Scientist: The target is a universal stress protein from Chloroflexota, possibly one domain of it.

Target sequence: MSWCKHHAGALPKEREMFRKLLVPLDGTDAAARALPYAVELARRFDAALVLVDVVPTRDTTLALAADIASGAMTDPALIAAEVSARETAARGYITAVAEELAAQGVQVAAVVAQGAEGRGVVDVARREGVDLIVMAAHGHGPLGRLVFGNVTEDVIHHSPAPVLVIPPRRGAERST

Starting binder: DLDEDEEAILALLSALKGIFEDNPDVDLLIGDNIEYGNFVQLYIERDDGEDVEEIFERSQKKFIKEVRRRRRRRRRR

Predicted structure:
Amino acid sequence: MSWCKHHAGALPKEREMFRKLLVPLDGTDAAARALPYAVELARRFDAALVLVDVVPTRDTTLALAADIASGAMTDPALIAAEVSARETAARGYITAVAEELAAQGVQVAAVVAQGAEGRGVVDVARREGVDLIVMAAHGHGPLGRLVFGNVTEDVIHHSPAPVLVIPPRRGAERST
Amino acid sequence: DLDEDEEAILALLSALKGIFEDNPDVDLLIGDNIEYGNFVQLYIERDDGEDVEEIFERSQKKFIKEVRRRRRRRRRR
């Protein structure tokens, strides 16, 4: 199905804008701050949510282990176990979130992708044809400016769709 | 009068206004003015003492002026 009509004549809610929203998650409460906004937007636009958690590849896991552990993590069995544990944790987490939202009547799908975090988000956004990405910011910098992490900046610069960035709550962010 | 990108952003701003009105303890920020696919994102931040209606009226006016200014600049090329 294509966008060949340019959607002229559609009502605001029926313009087919913001019909599929992508929410990057990583198992932290910080990333999950985007969910209430994404849910509300999905209800207002009658949209579906796609939740995505991007996990490192085996090659990335091995490289990180070699840097940190001075070779202690070079055992193939340990690397395989680490990769398996991270993938299992990601799948368990994102499925549980999706099930909770579905119980609230939200149309939602969960995706676990492999790759570099920002690129993986962009790849899923493009593949799923999402028309908005809703993601959390990391916090404010030394001068009170909103600070985007490397993942957020990478997504903003390469996203095929607009990116809505949810700030941390002012009171909650100040103590970290 | 408005193109698809302008209508989409205004619809998004309208939805965000509703979220602000329903959730008074929530801060909302949209990212920088990033041009991506001829799409301008506005930075919206709650100021002390400014109510939601004023924030969104200001943001809406700013967005429309910025989009039209950029459109005039492109046509001159």
């Amino acid at each position: 199905m294509s966008w060949c009509k340019h959607h002229a004549g559609a009502l605001p809610k029926e313009r087919e804008m913001f019909r599929k929203l992508l929410v990057p998650l990583d198992g932290t409460d910080a990333a999950a701050r985007a969910l209430p906004y994404a849910v509300e937007l999905a209800r207002r636009f009658d949209a579906a949510l796609v939740l995505v958690d991007v996990v490192p590849t085996r090659d990335t896991t091995l490289a990180l282990a070699a840097d940190i552990a001075s070779g202690a993590m070079t055992d193939p069995a340990l690397i395989a176990a680490e990769v398996s544990a991270r993938e299992t944790a990601a799948r368990g987490y994102i499925t549980a979130v999706a099930e909770e939202l579905a119980a609230q009547g939200v149309q939602v799908a969960a995706v676990v992708a492999q790759g570099a975090e920002g690129r993986g988000v962009v790849d899923v956004a493009r593949r799923e044809g999402v028309d908005l990405i809703v993601m959390a910011a990391h916090g404010h910098g030394p001068l009170g400016r909103l600070v985007f992490g490397n993942v957020t900046e990478d997504v903003i610069h390469h996203s095929p769709a607009p990116v809505l960035v949810i700030p941390p709550r002012r009171g909650a962010e100040r103590s970290t | 009068d408005l193109d698809e990108d302008e209508e989409a952003i205004l619809a998004l701003l309208s939805a965000l206004k509703g979220i602000f009105e329903d959730n008074p303890d929530v801060d909302l920020l949209i990212g920088d003015n990033i041009e991506y696919g001829n799409f301008v994102q506005l930075y919206i931040e709650r100021d002390d003492g400014e109510d939601v209606e004023e924030i969104f009226e200001r943001s809406q006016k700013k967005f429309i002026k910025e989009v039209r200014r950029r459109r005039r600049r492109r046509r001159r090329r």

Colleague: All structures and effects on binding here are computed, so they are presumably reasonable guesses rather than measurements.

Scientist: What does E7Q do, in the binder's first helix?

Colleague: It is predicted to leave binding about the same. Glu7 has no consistent partner, and the neutral Gln7 only grazes the target's Met17, so the charge here seems to matter little in this pose. The starting design remains the parent.

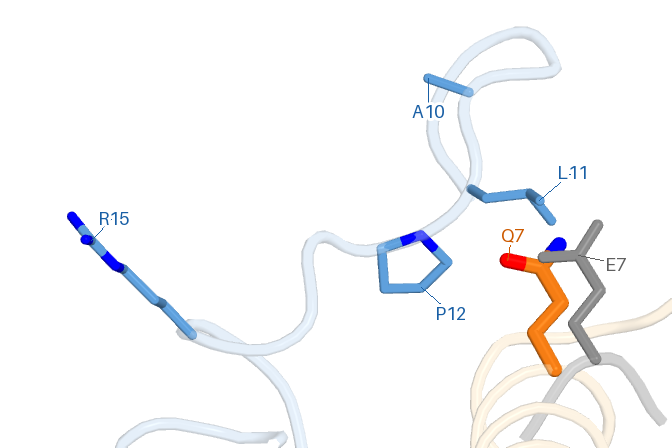
E7Q near the target's Ala10, Leu11, Pro12 and Arg15, with the old side chain gray, the new one orange and target residues blue. Throughout, dashed lines are the polar contacts of just the one model drawn; only those that persist from model to model count as bonds in the text.

Scientist: And D25N, in the loop after that helix?

Colleague: The predicted effect is neutral. The backbone of Asp25 hydrogen-bonds to the target's Arg169, while Asn25 makes no lasting contact. The binder's Ile19 also trades the target's Tyr37 for Arg44. That hydrogen bond looks dispensable, and the parent is unchanged.

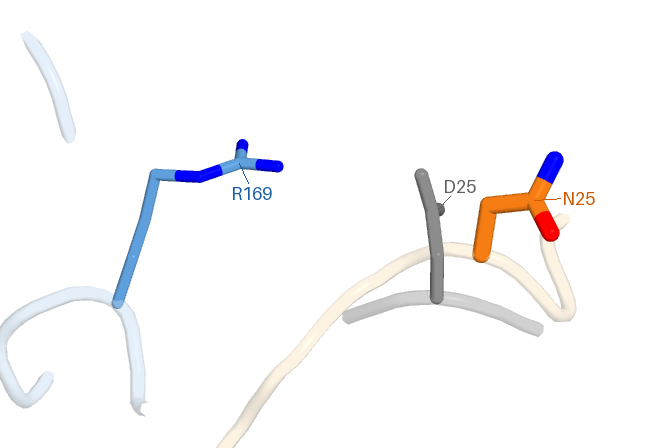
D25N with the target's Arg169.

Scientist: What about L12F, in the first helix?

Colleague: This mutant is predicted to diminish binding. The binder's Leu12 nestles among the target's Phe18, Leu41 and Leu132, a hydrophobic cluster well suited to leucine. With Phe12, the binder cannot be placed reliably. The rigid ring may be too large for the space, though there is no dependable structure to show it. Leu12 stays.

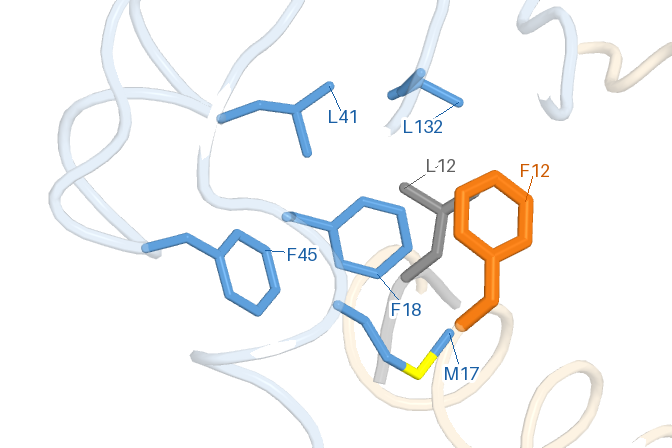
L12F with the target's Met17, Phe18, Leu41, Phe45 and Leu132.

Scientist: How does E4Y fare, near the binder's N-terminus?

Colleague: Predicted binding hardly moves. Glu4 brushes the target's Met17, and Tyr4 brushes the target's Glu16 instead. An aromatic ring needs a surface to lie against, and it apparently finds little here. The edit is not kept.

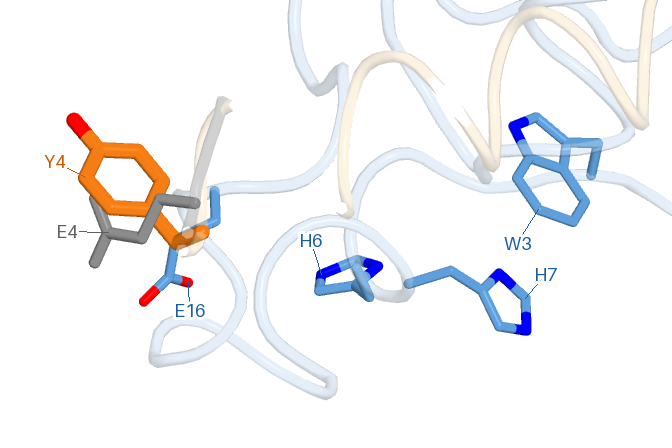
E4Y with the target's Trp3, His6, His7 and Glu16.

Scientist: What happens with D32F, in the binder's first strand?

Colleague: It is predicted to boost binding greatly. Asp32 has no regular partner, whereas Phe32 rests against the target's Pro162. Aromatic rings stack well on proline, and they avoid the cost of stripping water from a charged group.

The binder also settles into a different position. Its Glu7 and Asp25 form salt bridges with the target's Lys13 and Arg169, respectively, and its Asn23 meets the target's Tyr37. The gain may therefore reflect both the ring and the new fit. This mutant becomes the parent.

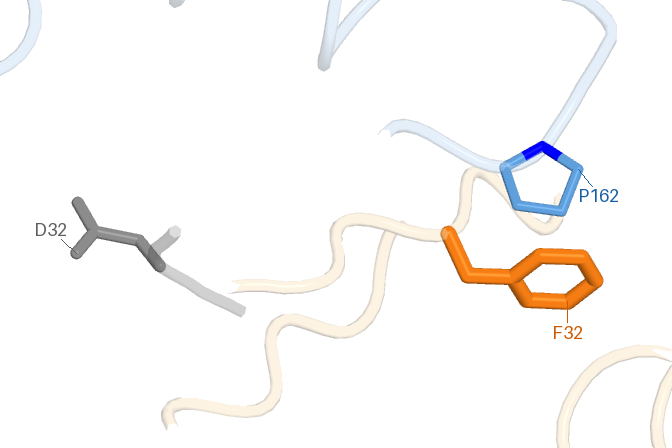
D32F with the target's Pro162, the old binder overlaid on the new pose.

Scientist: What about A8G+F39I, in the first helix and second strand?

Colleague: Together they are predicted to diminish binding. Ala8 sits against the target's Met17 and Phe18, which Gly8 scarcely reaches. Ile39 still meets the target's Ile156 and His157, as Phe39 does. The binder moves, gaining a salt bridge from its Glu45 to the target's Arg170 but losing the one to Lys13.

Glycine removes a methyl group and tends to loosen helices, so it is a plausible cause, but the two edits cannot be separated. Neither is kept.

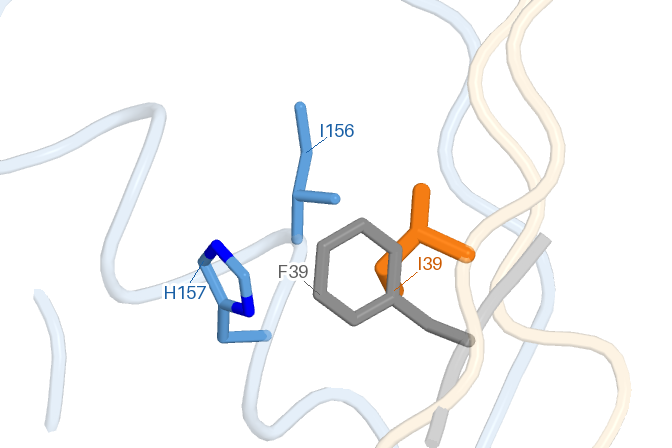
F39I with the target's Ile156 and His157.

Scientist: And S14F+N23I, in the first helix and the following loop?

Colleague: The predicted effect is negative. Neither Ser14 nor Phe14 engages the target, and Ile23 lies against the target's Tyr37 just as Asn23 does. Elsewhere, the binder's Tyr43 picks up the target's Leu146, but its Leu16 leaves the target's Leu41, and the salt bridges to Lys13 and Arg169 disappear. The added hydrophobic groups find no new partner, although the contacts don't reveal which edit is responsible. The parent stands.

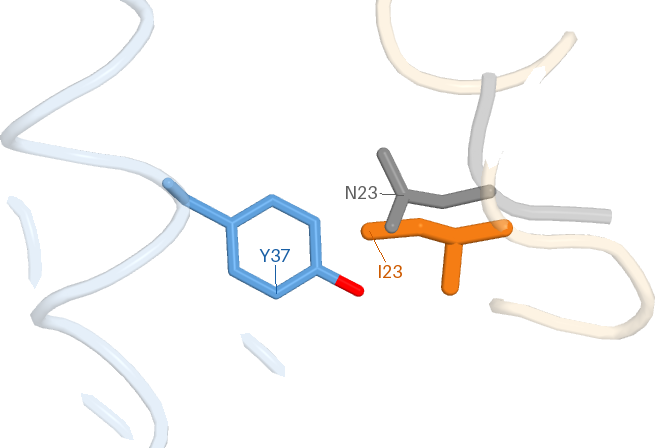
N23I with the target's Tyr37.

Scientist: What does R46W do, in the loop after the second strand?

Colleague: It is predicted to diminish binding. Arg46 and Trp46 both hydrogen-bond to the target's Arg170 through their backbone, so the local contact doesn't explain the result. The binder shifts, making new contacts with the target's Leu146 and Leu164, while its Glu7, Ile9 and Asn23 lose the target's Lys13, Pro162 and Tyr37, respectively. That may be a poor exchange. Arg46 stays.

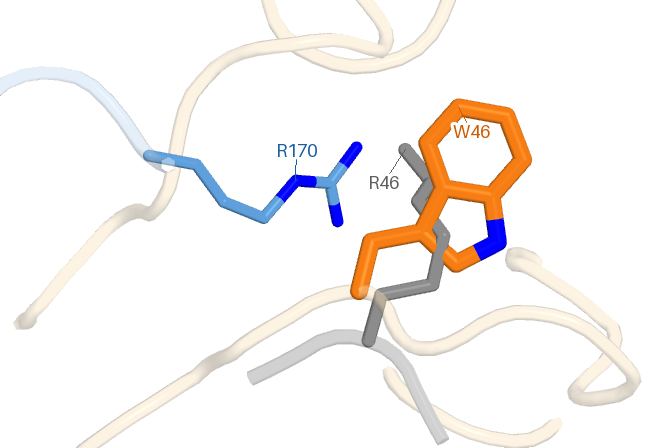
R46W with the target's Arg170.

Scientist: How about L28F, in the first strand?

Colleague: The predicted effect is strongly positive. In the parent, Leu28 contacts only the target's Leu164. Phe28 keeps that contact and extends to the target's Tyr37 and Ile166. The broad ring seems to fill a hydrophobic space between the target's helix and strand that leucine leaves partly empty. The gain comes despite losing the salt bridge to the target's Lys13. This is the new parent, carrying D32F+L28F.

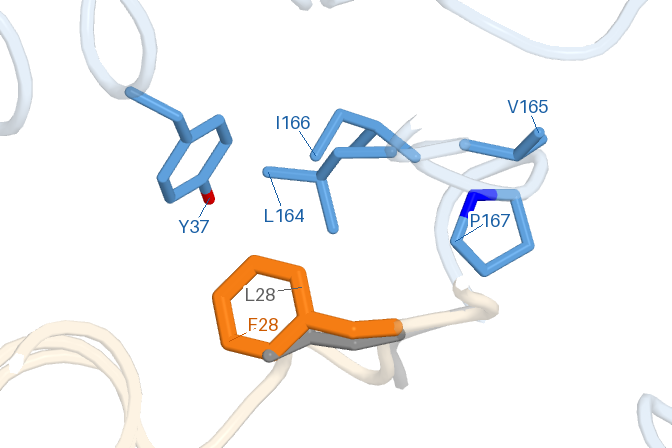
L28F with the target's Tyr37, Leu164, Val165, Ile166 and Pro167.

Scientist: What about E4R, back near the N-terminus?

Colleague: No real change in binding is predicted. Glu4 has no stable partner in this parent, and Arg4 only skims the target's Met17. Since acidic, aromatic and basic side chains behave alike, position 4 probably lies outside the working interface. The parent keeps Glu4.

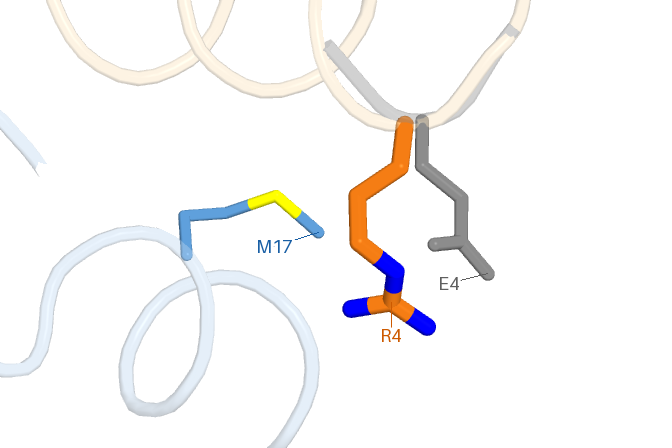
E4R with the target's Met17.

Scientist: And L16R, in the first helix?

Colleague: This edit is predicted to diminish binding severely. The binder's Leu16 lies against the target's Leu41 and Leu164, and with Arg16 no trustworthy arrangement of the complex emerges. The likely reason is that a long, charged side chain would have to give up its water among leucines that offer nothing in return. Leu16 stays.

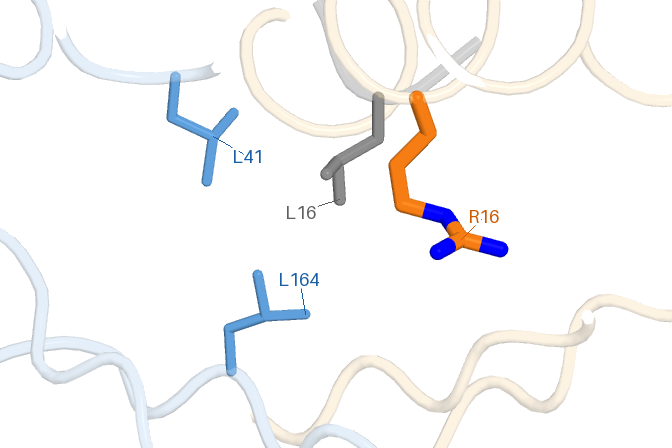
L16R with the target's Leu41 and Leu164.

Scientist: What comes of V26F, in the loop before the first strand?

Colleague: The predicted effect is strongly negative. Val26 touches the target's Tyr37, and Phe26 touches both Tyr37 and Pro36. However, the binder is displaced. Its Phe28 loses the target's Leu164 and Ile166, and its Ile19 loses Tyr37. New contacts from its Ile19 and Asp22 to the target's Arg44 apparently cannot compensate. I infer that a ring at 26 makes room for itself at the expense of more valuable packing. The edit is dropped.

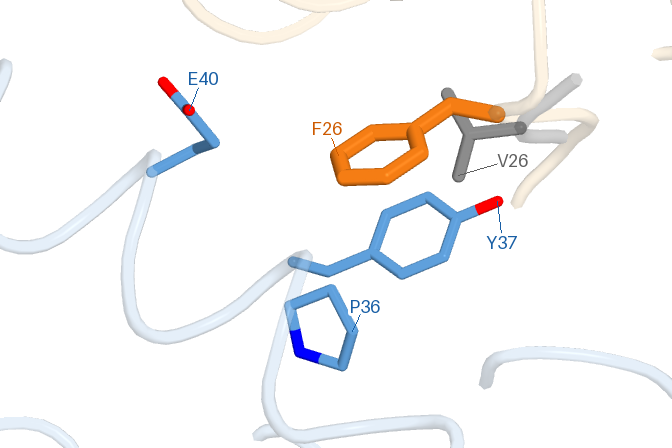
V26F with the target's Pro36, Tyr37 and Glu40, the old binder overlaid on the new pose.

Scientist: What about V26Q+Y43L, in that loop and the second strand?

Colleague: This pair is predicted to boost binding. Where Val26 simply touches the target's Tyr37, Gln26 also hydrogen-bonds to it, lies along the target's Arg169 and hydrogen-bonds to the backbone of the target's Pro167. A flexible amide that both donates and accepts hydrogen bonds suits that polar edge.

Tyr43 contacts the target's Gly144, while Leu43 finds a hydrophobic partner in the target's Leu146. The binder's Asn23 also gains a hydrogen bond to Arg169, though its Leu16 loses the target's Leu41. Neither edit can take sole credit, and both join the parent.

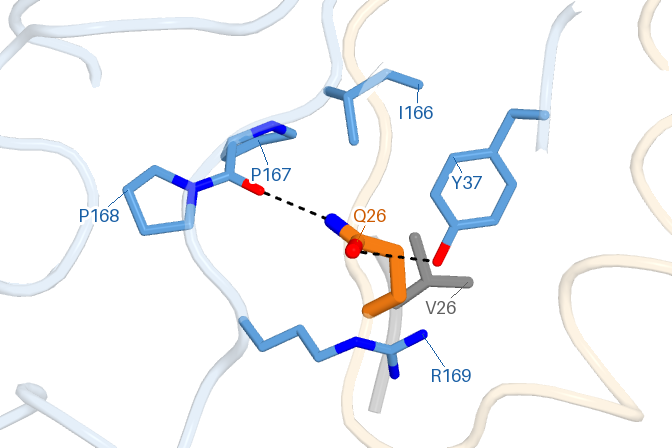
V26Q with the target's Tyr37, Ile166, Pro167, Pro168 and Arg169.

Scientist: And D27E, in the same loop?

Colleague: Binding is predicted to stay about level. Asp27 and Glu27 both lie against the target's Arg170 and form a salt bridge with it, so the extra length seems unimportant. The binder's Ala11 loses the target's Met17 without evident cost. The parent retains Asp27.

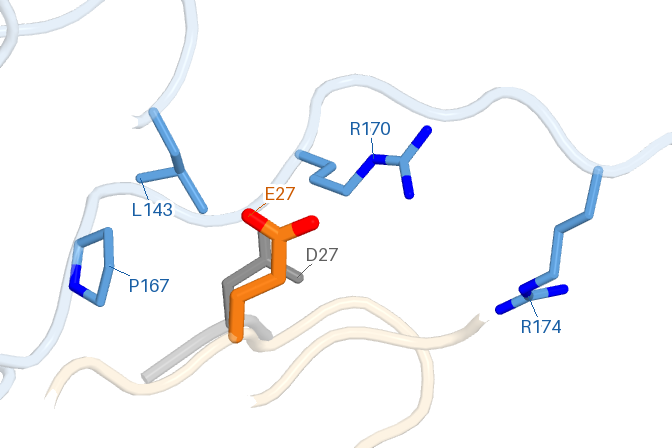
D27E with the target's Leu143, Pro167, Arg170 and Arg174.

Scientist: What does Q26E+L29V do, in the loop and first strand?

Colleague: It is predicted to diminish binding sharply. Glu26 forms salt bridges with the target's Arg33 and Arg169 and still hydrogen-bonds to Tyr37. It loses Gln26's bond to the backbone of the target's Pro167, which a carboxylate cannot donate.

Leu29 contacts the target's Phe148 and Val165 and pairs with the Val165 backbone. The shorter Val29 gives these up and meets the target's Leu146 instead. The binder shifts, and its Asn23 and Asp25 lose their hydrogen bonds to the target's Arg169 and Arg170. The new salt bridges seem not to replace the strand pairing and hydrogen bonds, but either edit could be responsible. Both are discarded.

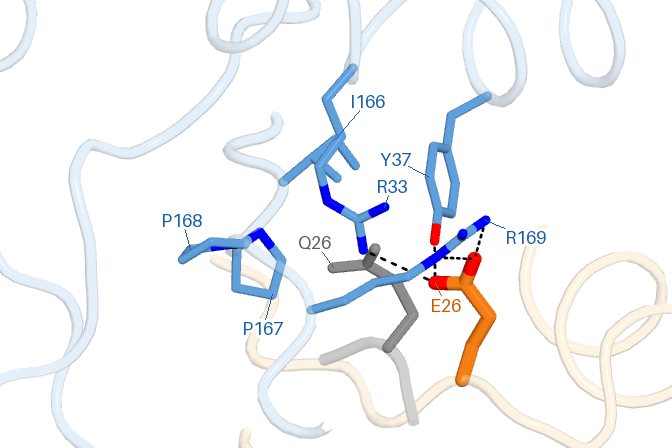
Q26E with the target's Arg33, Tyr37, Pro167 and Arg169.

Scientist: How does F28I fare, in the first strand?

Colleague: The predicted effect is negative, and large. Phe28 spans the target's Tyr37, Leu164 and Ile166, while Ile28 makes only glancing contact with the target's Leu164, Val165 and Pro167. New contacts between the binder's first helix and the target's Trp3 and Cys4 don't make up for it. As with leucine, a smaller aliphatic side chain seems unable to fill this space. Phe28 stays.

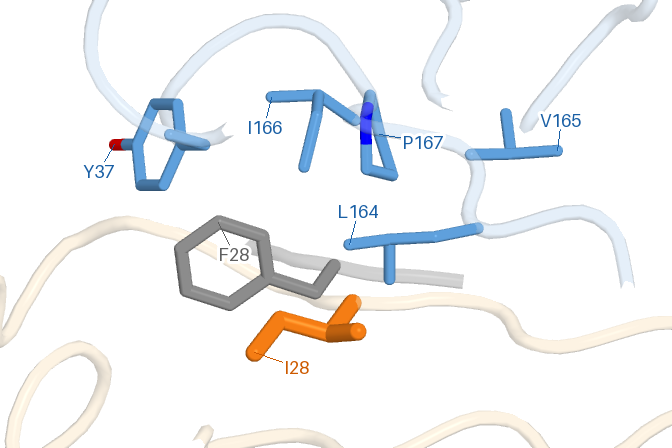
F28I with the target's Tyr37, Leu164, Val165, Ile166 and Pro167.

Scientist: Which design comes out best overall?

Colleague: The one carrying V26Q+L28F+D32F+Y43L. It is predicted to bind far better than the starting design, and its interface is modelled with confidence.

Final binder: DLDEDEEAILALLSALKGIFEDNPDQDFLIGFNIEYGNFVQLLIERDDGEDVEEIFERSQKKFIKEVRRRRRRRRRR

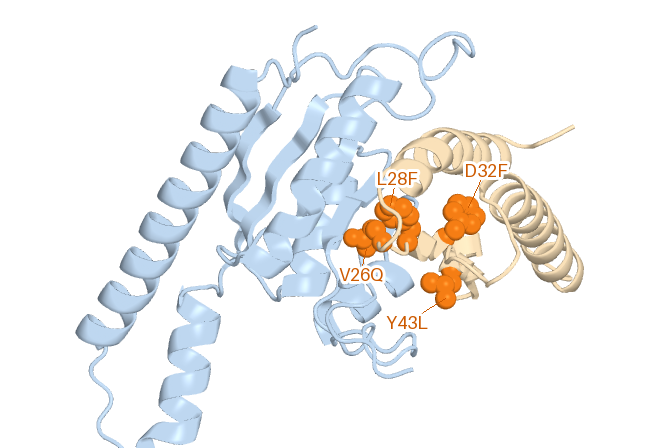
The final complex, with the target pale blue, the binder pale orange and the side chains that differ from the start as orange spheres.

Scientist: So what does this target want from a binder?

Colleague: The predictions favor a strand and a helix that together cover its hydrophobic surface. The binder's strand pairs through the backbones of Leu29 and Gly31 with the target's Val165 and Val163. The largest predicted gains come from aromatic rings on that strand: Phe28 against the target's Tyr37, Leu164 and Ile166, and Phe32 against its Pro162.

On the helix, they favor leucine at 12 and 16, facing the target's Phe18, Leu41, Leu132 and Leu164. The binder's Ala8, Ala15 and Ile19 extend that nonpolar face. At the edges, they favor Gln26 hydrogen-bonding to the target's Tyr37 and Pro167, together with Leu43 against its Leu146. Either acid serves at 27 beside the target's Arg170, and position 4 is tolerant.

The predictions argue against phenylalanine at 12 or 26, arginine at 16, a smaller side chain at 28 and tryptophan at 46. The pairs A8G+F39I, S14F+N23I and Q26E+L29V are also best avoided. Added bulk seems to help where there is a hydrophobic space to fill, and added salt bridges do not appear to make up for disturbing the strand's fit.